# Fitting a nanobody to a GIY-YIG domain-containing protein

The starting design is a nanobody that rests its three CDR loops and part of its framework against a GIY-YIG domain-containing protein from an Omnitrophica bacterium.

Target sequence: MASLNMQGPYVLVPDKIDEVVPAKTPGNYAIGYVADSDFIVRYVGRASTDLNRELKGMVYRLSDCLFFKFSMAKSSKEAFKKECINYHDFGGNTQLKNTGHPVRRNGEEDWKCPCCDV

Starting nanobody: QVQLQESGGGLVQPGGSLRLSCAASGSISNIEAIGWYRQAPGKQREQVATIVGKIVIDYADSVKGRFTISRDNAKNTVYLQMNSLKPEDTAVYYCNAFWQDSSGRLRDSWGQGTQVTVSS

Modelled complex:
């Protein structure tokens, strides 16, 4: 059984995000729904600088995905690696609502996915 | 510890309207999300409309502009106003709530369902 190693689930609304998620820090998140007390992962992501702000940008984006989990990362590079691991562990774009593999942004061109050659 | 009771279902002609009600009781201060799901014969249960937290509302695309969810906190009741009903809306409609129990674990509660039939 794949594991996120994250806190939650919490309802995906701005007030709850402010209550539980620190600002101005990198981290990872998963968004999904709850069935029979199990959190079902439907989307995974990362924040390079501000996890609180990143999660607020996801409110209203995914229908019927009303809950989130999150974790803090030591750095944006560690958040990229964890996003890659989560993406692959939960089935990639065949199972997740993510449209593709986690992307590299400016200054991240030499970062490698720990799970594949992308 | 959250109990839900639906009412308001019935038979209606295409283009008609119905208003469903869901009365919540028990540990209602612990409710994190409350709303409506539906299940038509031979189909999977699908979300219709949910109030998440205090102000975020999520509608299924198929009902946007026709259905409105609202909440009366004084009566602990959630309503689904269904306008411009179509035969495709025929289903059993379930009230659903997600709430935290005393241990902090997230639980779900479901009503027994109320039948909505849209037919000429």
């Amino acid at each position: 059984m794949a594991s996120l190693n994250m806190q939650g689930p919490y309802v995906l609304v701005p007030d709850k995000i402010d209550e539980v998620v620190p600002a101005k820090t990198p981290g990872n998140y998963a968004i999904g729904y709850v069935a029979d007390s199990d959190f079902i992962v439907r989307y995974v992501g990362r924040a390079s600088t501000d996890l609180n702000r990143e999660l607020k940008g996801m409110v209203y984006r995914l229908s019927d995905c009303l809950f989130f989990k999150f974790s803090m990362a030591k750095s944006s590079k560690e958040a990229f690696k964890k996003e890659c691991i989560n993406y692959h562990d939960f089935g990639g774009n065949t199972q997740l609502k993510n449209t593709g593999h986690p992307v590299r942004r400016n200054g991240e061109e030499d970062w490698k996915c720990p799970c594949c050659d992308v | 510890q959250v109990q839900l009771q639906e009412s308001g279902g019935g038979l209606v002609q295409p283009g008609g309207s119905l208003r469903l009600s869901c009365a919540a009781s028990g540990s209602i201060s612990n409710i994190e999300a409350i709303g409506w799901y539906r299940q038509a014969p031979g189909k999977q249960r699908e979300q219709v409309a949910t109030i998440v937290g205090k102000i975020v509302i999520d509608y299924a695309d198929s009902v946007k502009g026709r259905f409105t969810i609202s909440r009366d906190n004084a009566k602990n009741t959630v309503y689904l106003q269904m306008n411009s009903l179509k035969p495709e809306d025929t289903a059993v409609y379930y009230c659903n709530a997600f709430w935290q129990d005393s241990s902090g674990r997230l639980r779900d509660s479901w009503g027994q369902g109320t039948q909505v039939t849209v037919s000429s």

Numbering runs sequentially along each chain and follows no antibody scheme. All structures and effects on binding described here are computed predictions, not laboratory measurements.

In CDR2, T50, V52 and D58 gather around target L66. V52 also meets target V11 and V13, while V56 lies against target V13, V59 and Y60. Target D64 is held by the binder's D58 and framework residues Y37 and Q47, and E32 of CDR1 leans on target V11. In CDR3, F98 covers target V34 and F67, L106 joins it on target F67, and D108 sits near the like charge of target D36.

Each variant is built on, and compared with, the best design so far, called the template. Residues belong to the binder unless labelled as the target's.

## CDR2 near target S63 and CDR3 near target P9

Q: Y59 in CDR2 only grazes target S63. What does Y59->Q do?

A: The modelled interface deteriorates, and the starting design remains the template. The variant cannot be placed reliably on the target, which so faint an original contact does not explain.

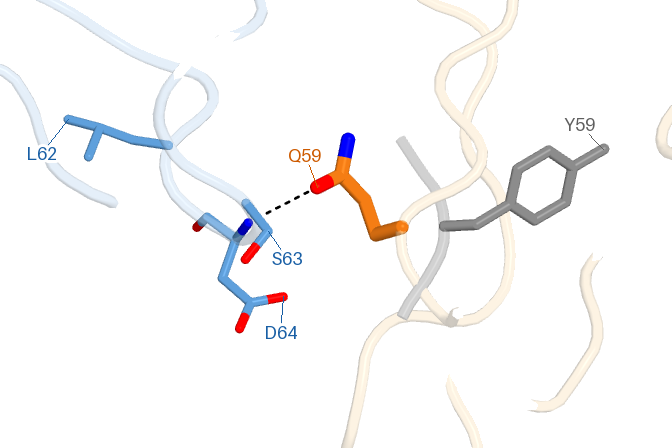
Y59->Q near target L62, S63 and D64, with the old side chain in gray, the new one in orange and target residues in blue. These views use one predicted model apiece and draw its polar contacts as dashes; the text follows the consensus of the predictions, so the two can differ.

Q: D58 hydrogen-bonds to the backbone of target D64 and rests on target L66, while Q100 in CDR3 has no regular partner. What follows from D58->V/Q100->R?

A: The modelled interface improves, and this variant becomes the template. R100 hydrogen-bonds to the backbone of target P9, and V58 just brushes target L66. D108 gains a bond to the backbone of target D36, while Y37 loses its bond to target D64. Arginine's reach may supply a new anchor, but the two mutations' contributions cannot be separated here.

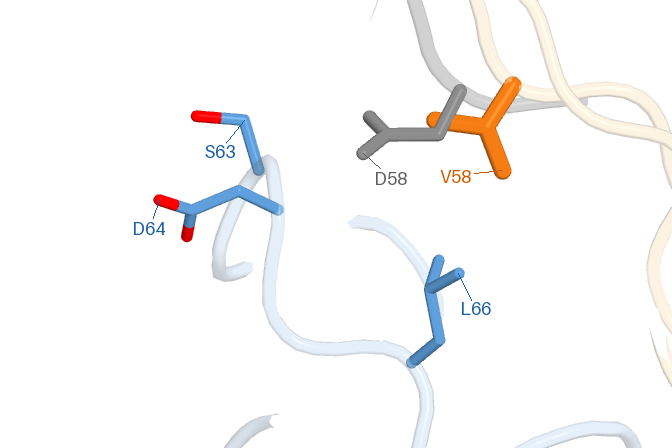
D58->V beside target S63, D64 and L66.

## CDR3 over target V34 and F67

Q: R100 now bonds to the backbone of target P9, and L106 lies on target P9, V34 and F67. How does R100->S/L106->R fare?

A: The modelled interface deteriorates sharply, and no dependable pose emerges. Serine is probably too short to replace arginine's bond, and R106 brings charge to a nonpolar patch. Either could be responsible.

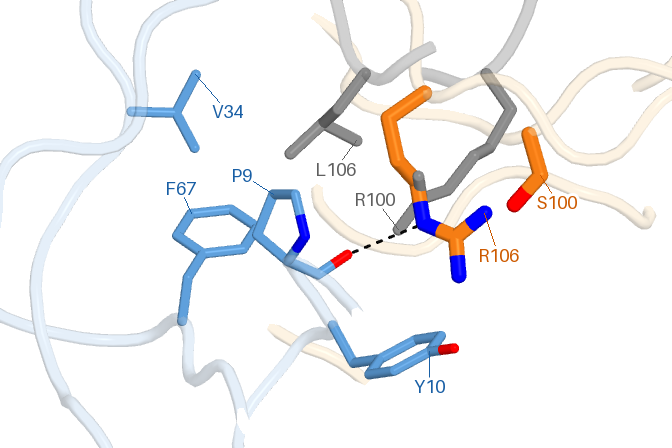
R100->S/L106->R with target P9, Y10, V34 and F67.

Q: F98 and L106 share target V34 and F67, with L106 also on target P9. What happens with F98->W/L106->W?

A: There is a large deterioration in the modelled interface, leaving the binder's placement uncertain. Both side chains remain hydrophobic, so their combined bulk is a plausible cause.

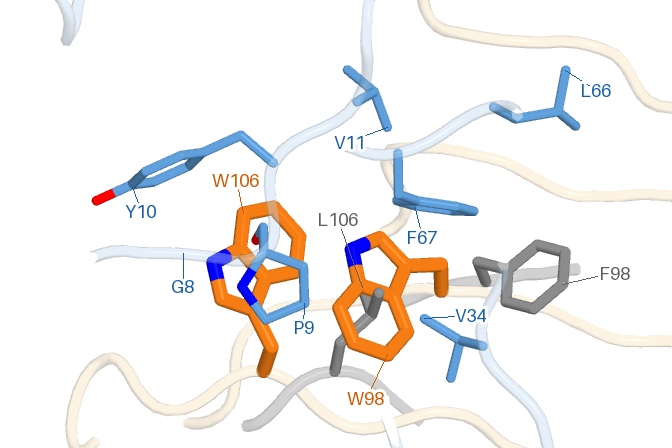
F98->W/L106->W among target residues including P9, V34, L66 and F67.

Q: What does L106->R do alone, replacing the leucine on target P9, V34 and F67?

A: The modelled interface deteriorates severely. Even with R100 intact, the binder finds no convincing position, which suggests that this greasy patch accommodates a charged group poorly.

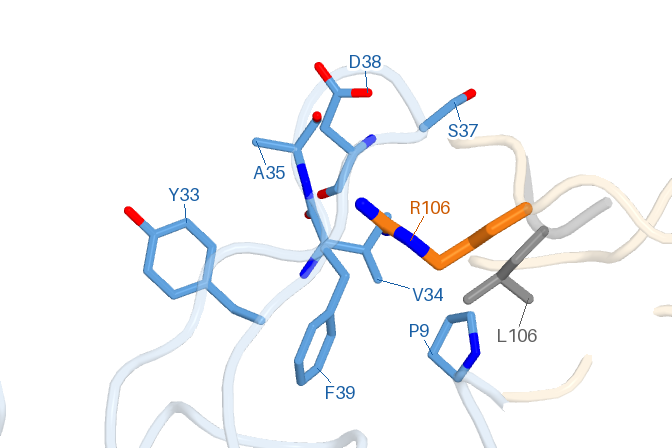
L106->R, overlaid on the template's pose, near target P9, Y33, V34 and F39.

## CDR2 along target V13 and Y60, and the contact at target P9

Q: In the template, V56 sits against target V13 and Y60. What comes of V56->K?

A: The modelled interface improves, and K56 is carried forward. It lies along target V13, V59 and Y60 and hydrogen-bonds to the backbones of target L12 and V59. Lysine's carbon chain probably preserves valine's packing while its amine reaches carbonyl oxygens.

Elsewhere, Q47 bonds to the backbone of target S63, and V58 settles against that residue. L106 leaves target P9, and D108 loses both its bond and its like-charge encounter with target D36.

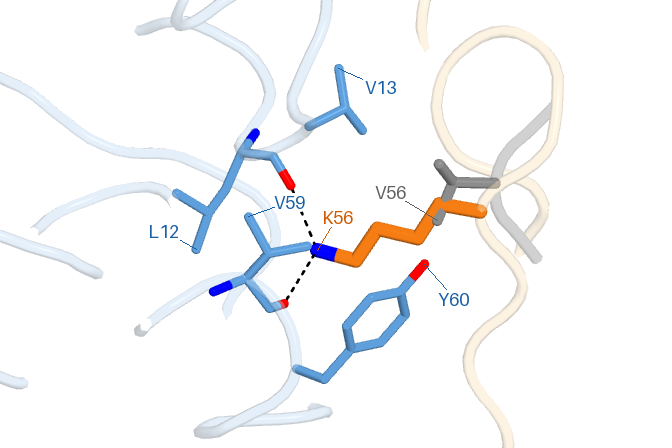
V56->K with target L12, V13, V59 and Y60.

Q: V58 rests on target S63, and R100 bonds to the backbone of target P9. What is the effect of V58->E/R100->F?

A: The modelled interface deteriorates. E58 stays on target S63 and bonds to the backbone of target D64, Y37 regains its bond to that aspartate, and E32 forms a salt bridge with target K16. However, F100 merely skims target P9, and Q47 loses its bond to target S63. The new polar contacts apparently do not make up for what is lost.

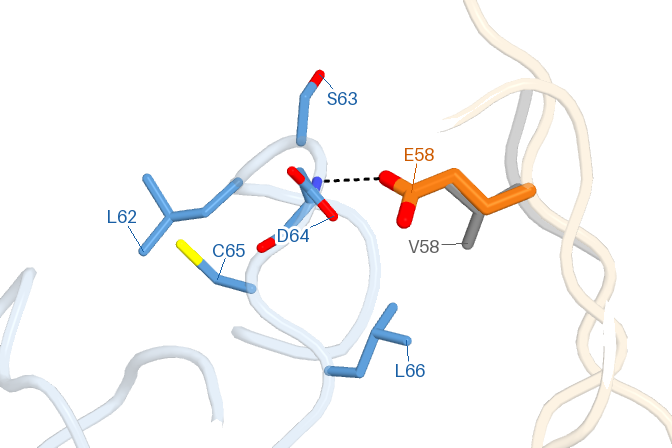
V58->E alongside the target stretch from L62 to L66.

Q: T50 touches target L66, while K56 combines packing with bonds to the backbones of target L12 and V59. How does T50->I/K56->L turn out?

A: The modelled interface deteriorates greatly. I50 still meets target L66 and L56 still meets target V13 and Y60, but lysine's bonds vanish and D108 again approaches target D36. Leucine's lack of a side-chain hydrogen-bond donor is a likely cause, although I50 may contribute.

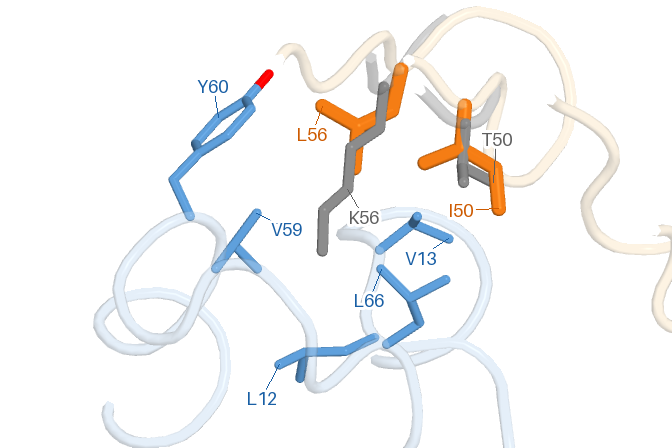
T50->I/K56->L with target L12, V13, V59, Y60 and L66.

Q: R100 donates a hydrogen bond to the backbone of target P9. What if R100->W is the only mutation?

A: A steep deterioration of the modelled interface follows. W100 makes only glancing contact with target P9, while L106 returns to that proline and D108 to target D36. A rigid ring seems unable to present a donor where flexible arginine can.

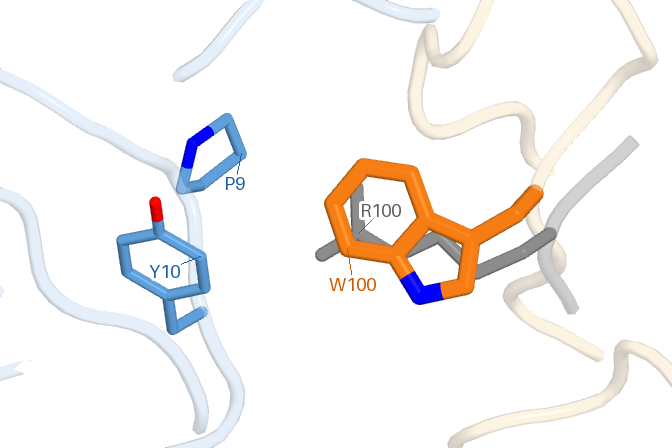
R100->W next to target P9 and Y10.

## Around target V11, L66 and F67

Q: E32 in CDR1 lightly touches target V11 in the template. What does E32->W bring?

A: The modelled interface deteriorates drastically, with no trustworthy pose. Tryptophan may be too large for this site, though the contacts do not establish that.

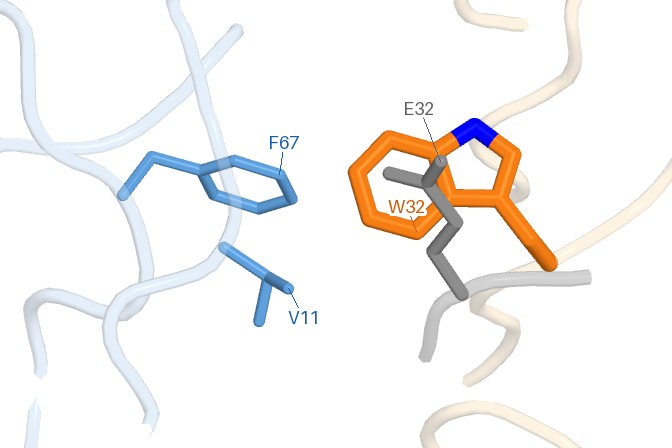
E32->W near target V11 and F67.

Q: L106 lies on target V34 and F67. How does the design respond to L106->T?

A: Its modelled interface deteriorates heavily. T106 keeps both partners, R107 gains a bond to target S37, and D108 moves near the negative charge of target D36. Smaller and more polar than leucine, threonine probably covers the patch less well despite touching the same residues.

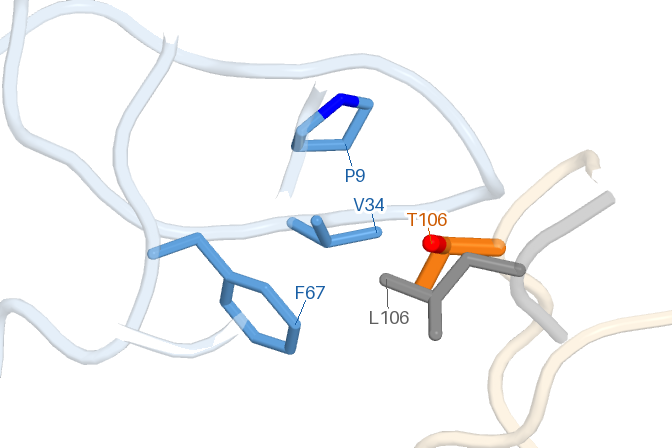
L106->T with target P9, V34 and F67.

Q: Y59 is in marginal contact with target S63. What results from Y59->K?

A: The modelled interface deteriorates. K59 finds no lasting partner, and Q47 loses its bond to the backbone of target S63. As glutamine also fares poorly here, tyrosine may help indirectly by supporting the binder's local structure.

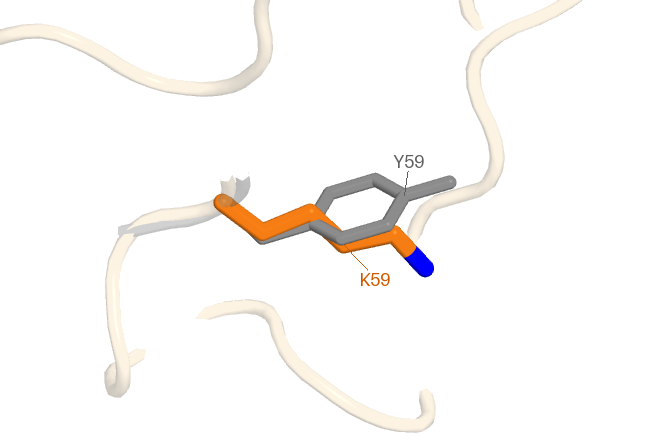
Y59->K, with no target residue near enough to be drawn.

Q: V52 nestles among target V11, V13 and L66. What does V52->L change?

A: The modelled interface deteriorates substantially. L52 retains only target L66, which V58 now also presses against, and Q47's bond to target S63 disappears. Leucine is longer and branches farther out, so shape appears to matter here beyond hydrophobicity.

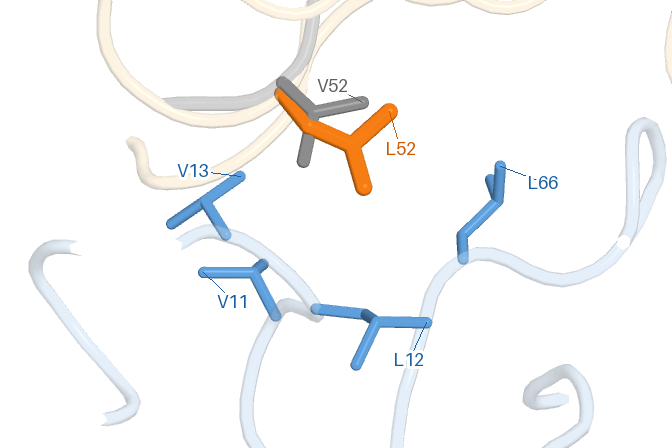
V52->L with target V11, L12, V13 and L66.

## The target loops at D36 and S63

Q: D108 in CDR3 has no consistent target contact in the template. What happens with D108->E?

A: The modelled interface improves, making this variant the new template. E108 lightly brushes target V34 and D36, while V58 eases away from target S63. The extra methylene may give the carboxylate more freedom, but these faint contacts do not clearly explain the gain.

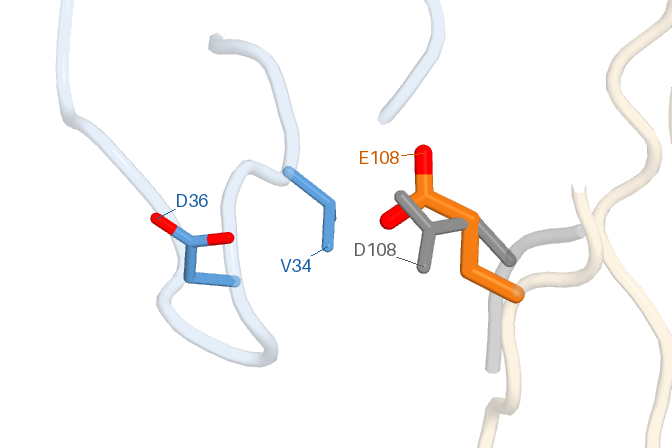
D108->E beside target V34 and D36.

Q: V58 now skims target S63 and L66. Where does V58->S lead?

A: It leads to a large deterioration of the modelled interface, even though S58 bonds to the backbone of target S63. Valine's light nonpolar cover may be worth more than a hydrogen bond that competes with water.

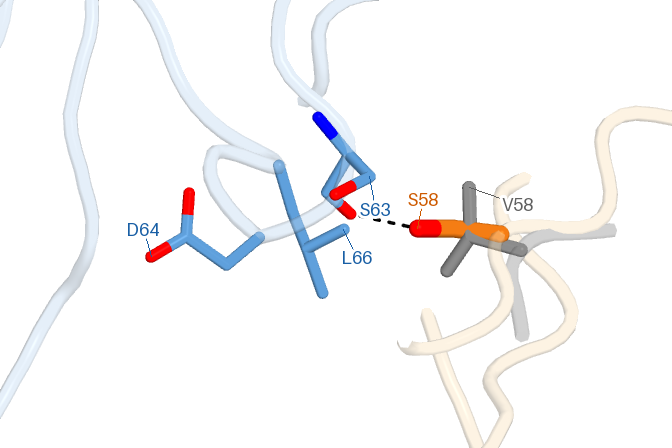
V58->S near target S63, D64 and L66.

## Across CDR2 and into CDR3

Q: V52 contacts target V11, V13 and L66, and K56 bonds to the backbones of target L12 and V59. What does V52->I/K56->P do?

A: The modelled interface deteriorates sharply. I52 loses target L66, P56 keeps only packing against target V13 and Y60, and Q47 lets go of target S63. Proline cannot donate hydrogen bonds and may distort CDR2, though its effect is not isolated.

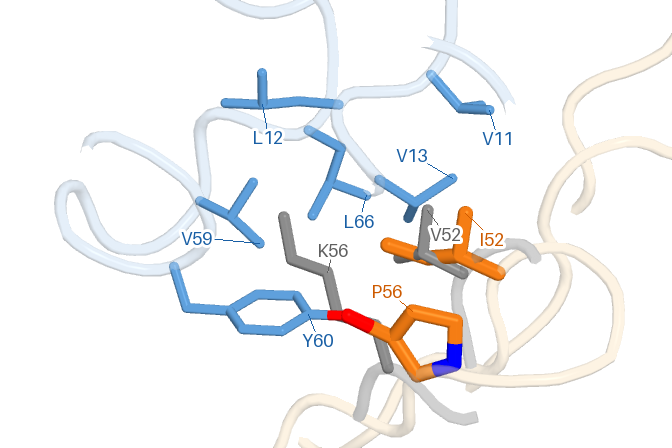
V52->I/K56->P with target V11, L12, V13, V59, Y60 and L66.

Q: K56 holds the backbones of target L12 and V59, while V58 grazes target S63 and L66. How does K56->R/V58->I compare?

A: The modelled interface deteriorates. R56 keeps lysine's contacts and adds bonds to the backbones of target L62 and C65. I58 rests on target S63 and L66, and F98 also reaches that leucine. Q47 loses its bond to target S63, but otherwise the contacts offer little explanation.

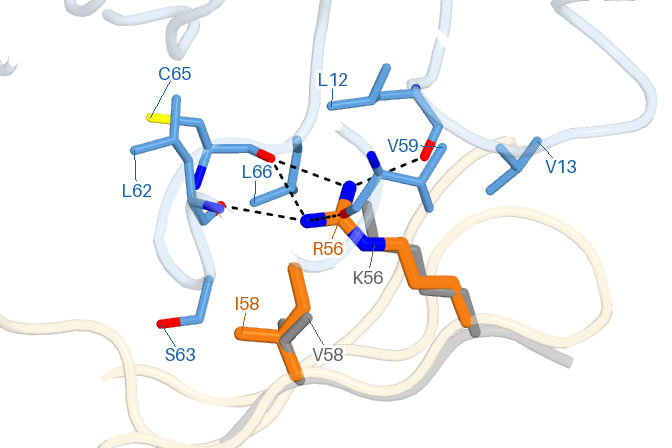
K56->R/V58->I among target residues including L12, V59, L62, S63, C65 and L66.

Q: K56 runs along target V13, V59 and Y60 to reach the target backbone. What about K56->N?

A: With this mutation the modelled interface deteriorates. N56 touches target V13 and Y60 and bonds to the latter, while V58 closes in on target Y60, S63 and L66. Asparagine is probably too short to make lysine's backbone bonds.

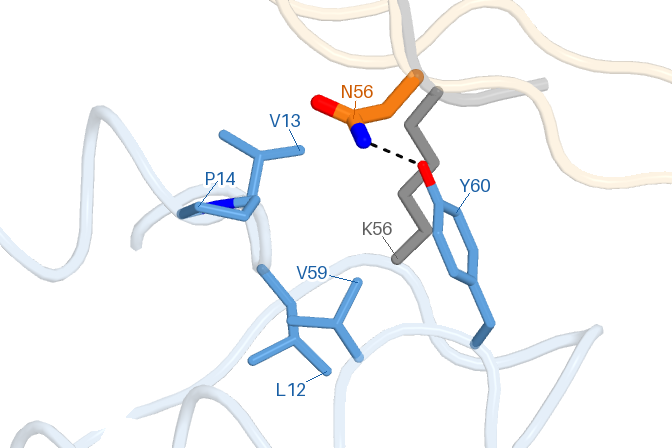
K56->N with target L12, V13, P14, V59 and Y60.

Q: Y59 brushes target S63, and F98 covers target V34 and F67. What is the result of Y59->R/F98->D?

A: The modelled interface deteriorates severely, and the binder has no reliable placement. A carboxylate probably suits the nonpolar patch poorly, but other replacements of Y59 are harmful alone, so both mutations may contribute.

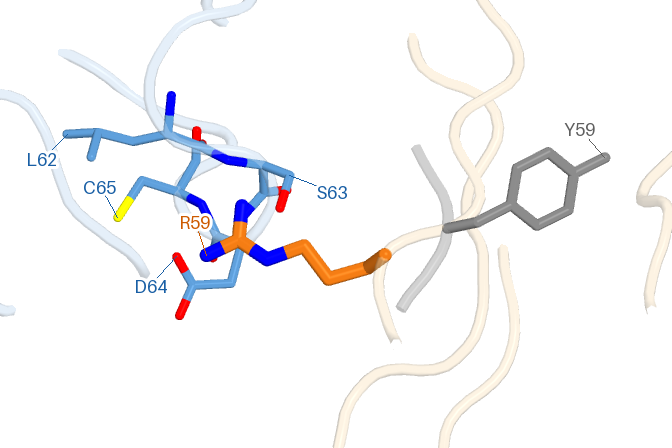
Y59->R, overlaid on the template's pose, near target L62, S63, D64 and C65.

## The whole interface

The best design overall carries V56->K/D58->V/Q100->R/D108->E. Its modelled interface is greatly improved over the start and is predicted with confidence.

Final nanobody: QVQLQESGGGLVQPGGSLRLSCAASGSISNIEAIGWYRQAPGKQREQVATIVGKIKIVYADSVKGRFTISRDNAKNTVYLQMNSLKPEDTAVYYCNAFWRDSSGRLRESWGQGTQVTVSS

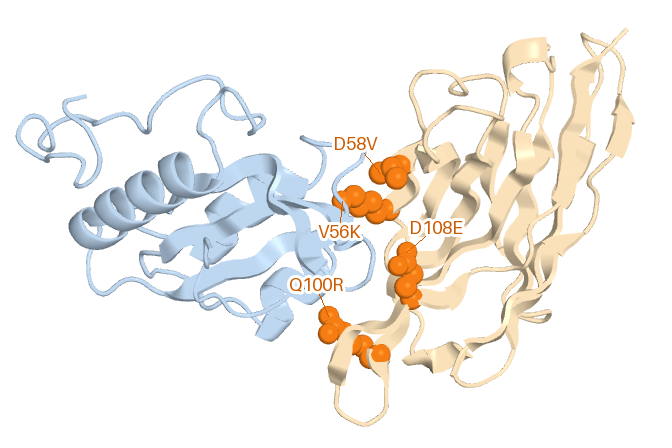
The final complex, with the target in pale blue, the binder in pale orange and side chains that differ from the start as orange spheres.

The predictions favor closely fitted nonpolar side chains on the target's hydrophobic patches. Compact V52 sits among target V11, V13 and L66, flanked by T50 and E32. Aromatic F98 covers target V34 and F67, with aliphatic L106 sharing the latter.

Around this core, they favor flexible hydrogen-bond donors that reach the target backbone: K56 to target L12 and V59, R100 to target P9, and Q47 to target S63. Valine at binder position 58, tyrosine at 59 and glutamate at 108 are also preferred, despite their light contacts.

The predictions argue against extra bulk at binder positions 32 and 52, paired tryptophans at 98 and 106, polar or charged residues at 106, serine at 58, and replacements at 56 or 100 that give up the backbone bonds. Added contacts alone do not ensure better predicted binding to this target.